Client: What is the target, and where does the nanobody sit on it?

Consultant: It is an ArsR-type helix-turn-helix domain protein from Xanthobacteraceae. The site spans helical surface, two strands and the loop between them. Structures and binding effects here all come from computation, not measurement.

Client: The target sequence is: MHDPLEPADGSTFYAIAHPLRRAIIDRLRQGDSVVEEMAADLNRSPADIEPHLLLLLRAGLLRSHMDDGGPVWSLVPAGLGEVDRWITPYRPFKLVRMADLQHLVESELRNGR

The starting nanobody, numbered sequentially rather than by an antibody scheme, is: QVQLAESGGGLVQPGGSLRLSCSASGGFSDIDSVGWYRQAPGKQRELVASIGGPRGDYTNYADSVKGRFTISRDNVEKRVYLEMNNLKPEDTAVYYCNALIGLKQYWGQGTQVTVSS

Folding the sequences together gives this model.
């Protein structure tokens, strides 16, 4: 029986809708990780995050590669392209100017500060 | 349960070539990543090469085999291959196919590669 929460054709919007899945993405932006390390960093068990990892994998937001210790998970930022394309026409010019005034909380350089 | 089978091992002279093959019961259409590992006597198992992504879009190789080994995926024959060229005595090991399906790993029983004059 298919899990009804399986993304339809790897929907990126569905994949990023859940707060835990966004936290997984944010963690992997900081570096590749094995499941156990990622779970610990998020204060969860591997079992808690595994269904979410599968959803992200099927949406094309993660990839795995084998290392000496087994599979290592990486973020695929290009997988967010669908979201970026959808949101781009809605970005107001005012936020660009506010970003200039609020350089500490700028969306274009987030995590780079 | 997914069952993996390796083939193509054997005895070869230094400088020679072998092609290892891995097949999976039910094919590779649902497999996220395939790796080749090897284990020499008295040593720990080490990754040799891996291929992953929905279409086999990326590969990874151990430094010791870069330029000599090539991993590839054949969706028509439903196999993953390890092409091993310019073999050296230090490549002697049992080679294992490993498949990652979702979050679970599956292992074959191994095939012996011996590089000796």
């Amino acid at each position: 029986m298919h899990d009804p929460l399986e993304p339809a054709d790897g929907s990126t919007f569905y994949a990023i809708a859940h707060p835990l899945r966004r936290a997984i993405i944010d963690r992997l932006r900081q570096g590749d990780s094995v499941v156990e390390e990622m779970a610990a960093d998020l204060n969860r068990s591997p079992a808690d995050i595994e269904p979410h990892l599968l959803l992200l994998l099927r949406a094309g937001l993660l990839r795995s590669h084998m290392d000496d210790g087994g599979p290592v998970w990486s973020l695929v930022p290009a997988g967010l392209g669908e979201v970026d394309r959808w949101i781009t026409p809605y970005r107001p010019f005012k936020l660009v100017r506010m970003a200039d005034l609020q350089h500490l909380v700028e969306s274009e350089l987030r995590n780079g500060r | 349960q997914v069952q993996l089978a390796e083939s193509g091992g054997g005895l070869v002279q230094p400088g020679g070539s072998l092609r290892l093959s891995c097949s999976a019961s039910g094919g590779f259409s649902d497999i996220d990543s395939v790796g080749w590992y090897r284990q020499a006597p008295g040593k720990q198992r080490e990754l040799v090469a891996s291929i992953g992504g929905p279409r086999g879009d990326y590969t990874n190789y151990a430094d010791s085999v870069k330029g000599r080994f090539t991993i590839s995926r054949d969706n028509v024959e439903k196999r993953v291959y390890l092409e091993m060229n310019n073999l050296k005595p230090e490549d002697t090991a049992v080679y294992y196919c490993n498949a990652l399906i979702g979050l679970k790993q599956y292992w074959g029983q191994g095939t012996q590669v011996t590089v000796s004059s």

What does L103V do in the binder's CDR3?

Consultant: L103 rests against target E50, L53 and W73. Valine brings a large predicted gain and becomes the reference. It keeps those partners and adds L54, so a shorter, branched side chain probably fits this mostly hydrophobic patch more snugly.

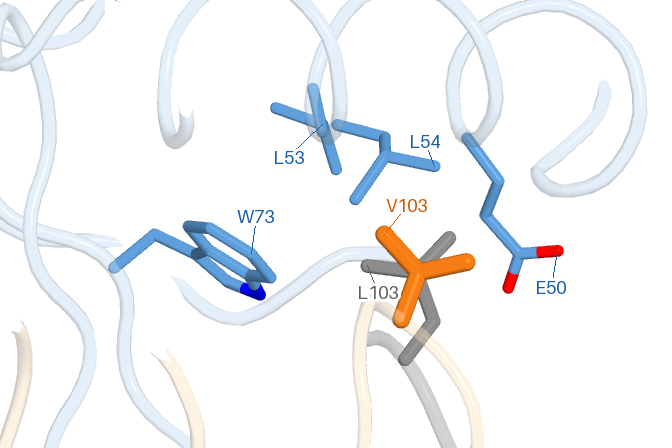
L103V beside target E50, L53, L54 and W73, with the old side chain gray, the new one orange and target residues blue. These views use one predicted model apiece and draw its polar contacts as dashes; only those that persist from model to model count as bonds in the text.

Client: What about K104R/Q105Y, next along CDR3?

Consultant: K104 forms a salt bridge with target E50, and Q105 lies against target P71. The pair is strongly disfavored by the calculation and yields no reliable pose. Arginine keeps the charge, so added bulk is a plausible cause, but neither substitution is isolated.

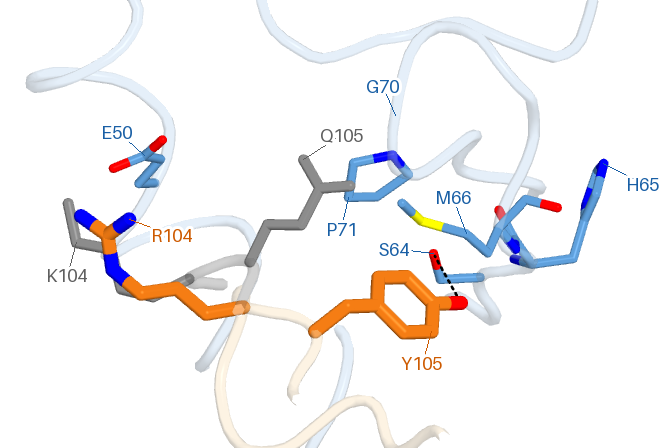
K104R/Q105Y with target E50, M66 and P71.

Client: And L100F/G102E, in the same loop?

Consultant: L100 contacts target P71 and W73, while G102 grazes L54, L57 and W73. This variant ranks far worse, with no dependable placement. Either the ring or the new charge could be responsible.

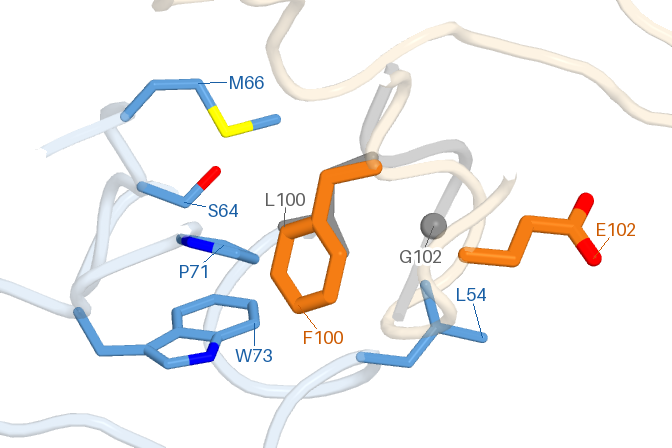
L100F/G102E with target L54, P71 and W73.

Client: How does S50W fare in CDR2?

Consultant: S50 sits against target M66. Tryptophan is expected to hurt. It reaches S64 and H65 as well as M66, and binder Q105 gains M66, but framework L47 loses its packing on target D67. The large ring may shift the binder away from that loop.

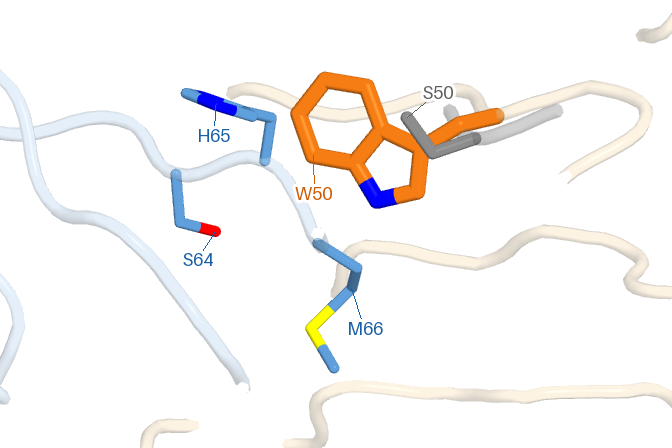
S50W with target S64, H65 and M66.

Client: What happens with I31D/Y58K?

Consultant: I31 in CDR1 touches target L57, and Y58 in CDR2 touches target H65. Together the substitutions rank better and are carried forward. Neither new residue holds a steady contact, though binder K104 gains packing on target E50. The contacts do not clearly explain the gain, and neither substitution can take sole credit.

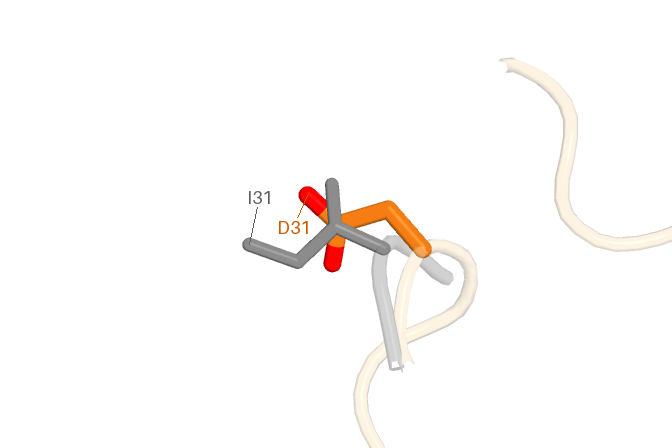
I31D, with the old binder laid onto the new pose and no target residue close enough to draw.

Client: And R55G in CDR2?

Consultant: R55 has no lasting contact with the target. The ranking is essentially unchanged, so the reference keeps arginine. Glycine makes no steady contact either, consistent with a position outside the interface.

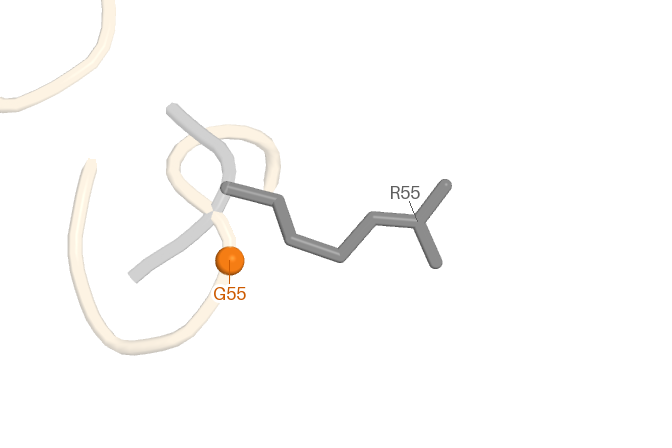
R55G, with no target residue near enough to show.

Client: What does N98Y/Q105H do in CDR3?

Consultant: N98 brushes target M66 and P71, and Q105 rests on P71. The result is a large predicted loss, without a trustworthy pose. Two rings might crowd the area around P71, though their effects cannot be separated.

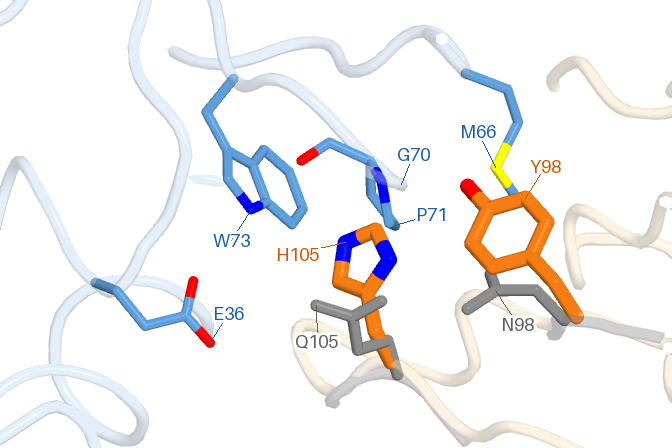
N98Y/Q105H laid onto the earlier design's pose, near target M66, G70 and P71.

Client: How about G102M/Q105W?

Consultant: G102 lightly touches target L57 and W73, and Q105 again meets P71. The calculation strongly disfavors this pair and finds no convincing pose. Tyrosine, histidine and tryptophan at 105 all accompany large losses, suggesting that rings fit poorly there, but each comes with another substitution.

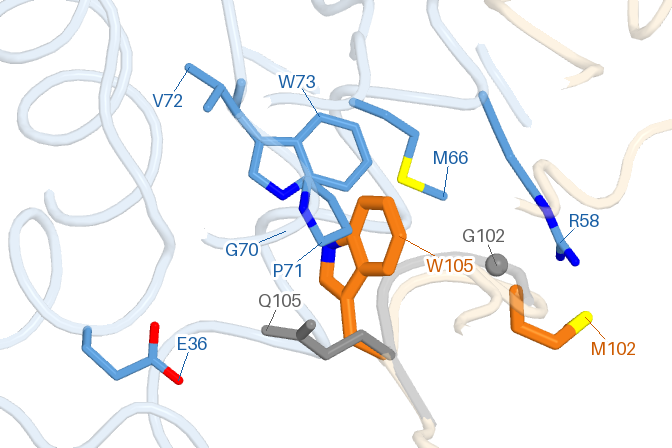
G102M/Q105W laid onto the earlier design's pose, near target R58, P71 and W73.

Client: And S33G/N98L?

Consultant: S33 in CDR1 only skims target M66, as N98 skims M66 and P71. This pair is favored by the calculation and becomes the reference. G33 remains marginal, whereas L98 packs against both M66 and P71. Leucine is close to asparagine in size but nonpolar, which probably suits these two partners.

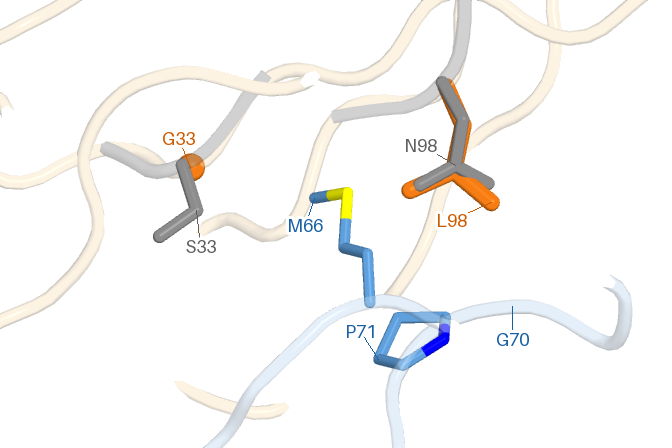
S33G/N98L with target M66, G70 and P71.

Client: What comes of D32G/S50W?

Consultant: D32 in CDR1 has no steady partner, and S50 lies on target M66. The variant ranks far worse, and its placement is uncertain. Tryptophan already ranks worse alone, so it probably contributes, while glycine might also loosen CDR1.

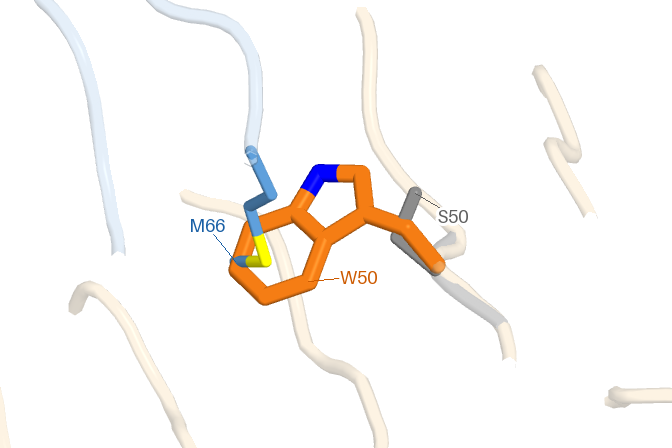
S50W laid onto the earlier design's pose, beside target M66.

Client: What about G102T/V103Y?

Consultant: G102 grazes target L57 and W73, while V103 now nestles among E50, L53, L54, L57 and W73. A large loss is predicted, with no reliable pose. Tyrosine may be too big for a patch that prefers valine to leucine, although threonine could share the blame.

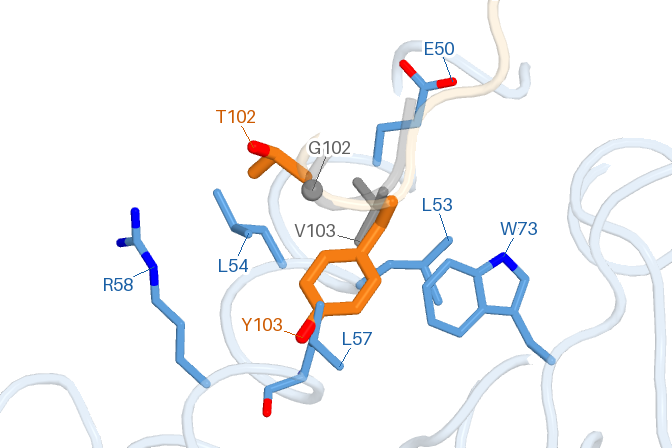
G102T/V103Y laid onto the earlier design's pose, near target L53, L54, L57 and W73.

Client: And L100F alone?

Consultant: L100 lies against target P71 and W73. Phenylalanine is expected to hurt badly, and no credible pose emerges. Both side chains are hydrophobic, so size or shape is the likely problem. This substitution could by itself account for the L100F/G102E result.

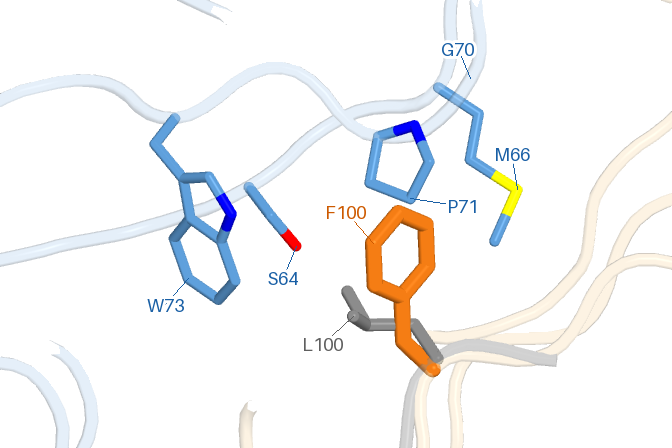
L100F laid onto the earlier design's pose, near target M66, P71 and W73.

Client: What does G33S, restoring the serine, show?

Consultant: G33 makes only glancing contact with target M66. The calculation sees little difference, so glycine stays. Serine touches M66 just as lightly, which points to N98L as the source of the predicted gain from S33G/N98L.

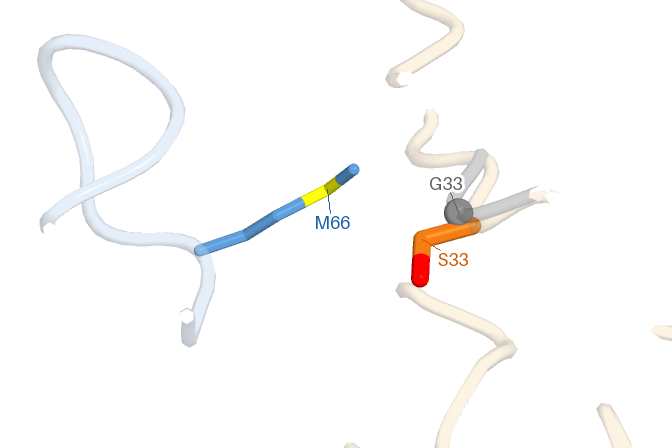
G33S beside target M66.

Client: And G102E alone?

Consultant: G102 sits at the fringe of target L57 and W73. The variant ranks about level with the reference and is not kept. E102 packs on L54 and forms a salt bridge with target R58, while binder K104 gains one with E50. The cost of burying charges or losing glycine's flexibility may offset these contacts. Evidently the model tolerates a side chain here.

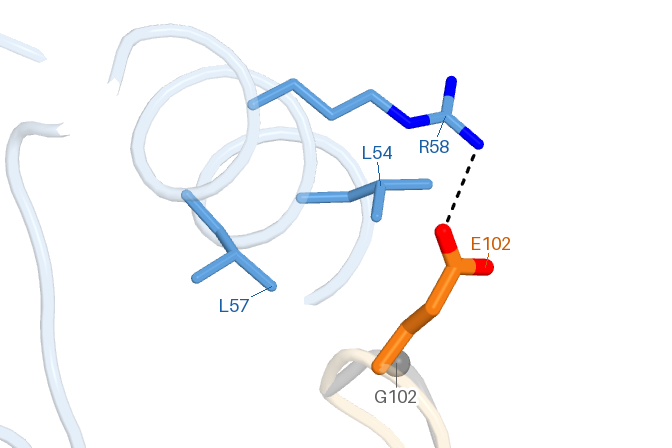
G102E with target L54, L57 and R58.

Client: How does V103M compare?

Consultant: V103 contacts target E50, L53, L54, L57 and W73. Methionine gives a predicted loss. It retains L53, L54 and W73 but gives up E50 and L57, although binder K104 gains a salt bridge with E50. As with leucine, a longer side chain seems to fit less well.

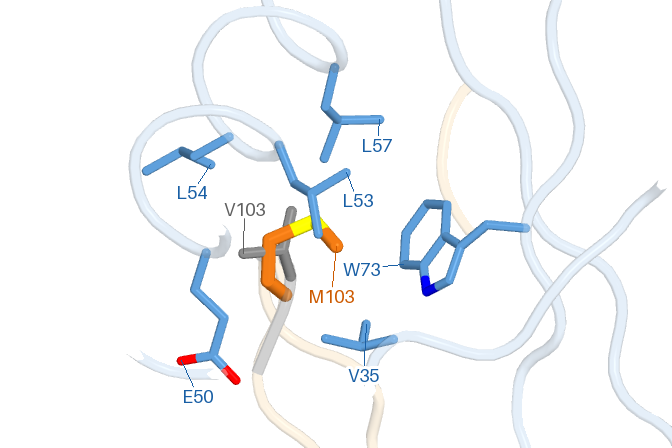
V103M with target E50, L53, L54, L57 and W73.

Client: What about R55G on the current reference?

Consultant: R55 still lacks a steady partner on the target. Again the predicted effect is negligible, and arginine stays. Glycine also remains out of steady contact, so this side chain appears to matter little to the interface.

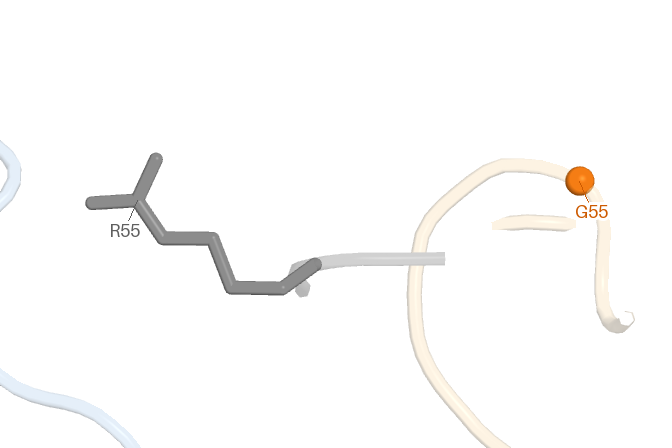
R55G, with the old binder laid onto the new pose and no target residue close enough to draw.

Client: Which design is best overall?

Consultant: The one carrying I31D/S33G/Y58K/N98L/L103V, which ranks far better than the start and has a confidently predicted interface. Its sequence is: QVQLAESGGGLVQPGGSLRLSCSASGGFSDDDGVGWYRQAPGKQRELVASIGGPRGDKTNYADSVKGRFTISRDNVEKRVYLEMNNLKPEDTAVYYCLALIGVKQYWGQGTQVTVSS

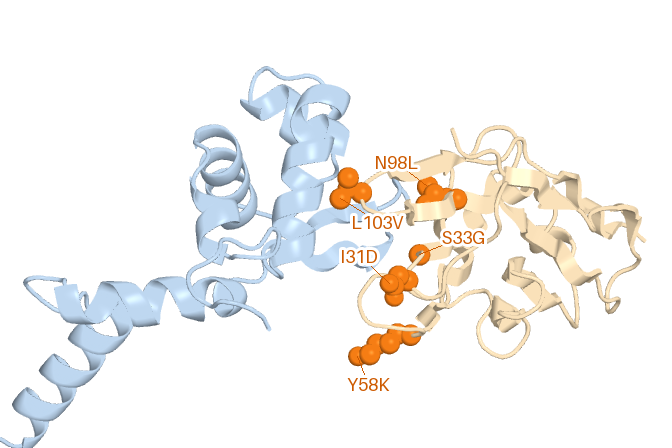
The whole final complex, with the target pale blue, the binder pale orange and side chains that differ from the start as orange spheres.

Client: So what does this target want from a binder?

Consultant: The predictions favor modestly sized, aliphatic side chains in CDR3. Valine at 103 fits the target patch formed by L53, L54, L57 and W73, with E50 alongside. Leucine at 100 covers P71 and W73, and leucine at 98 covers M66 and P71. Binder K104 and Q105 rest on E50 and P71, though neither is varied alone.

Outside CDR3, the favored design keeps a small serine at 50 against target M66. Framework Y37 hydrogen-bonds to the backbone of target D67, while L47 packs on M66 and D67 and makes a backbone hydrogen bond to D68. Neither framework position is varied.

The calculation argues against phenylalanine at 100, tryptophan at 50 and longer side chains at 103. Rings at 98 and 105 are suspect, but only from paired substitutions. Extra contacts, even salt bridges, do not guarantee a predicted gain: close fit appears to matter more than bulk.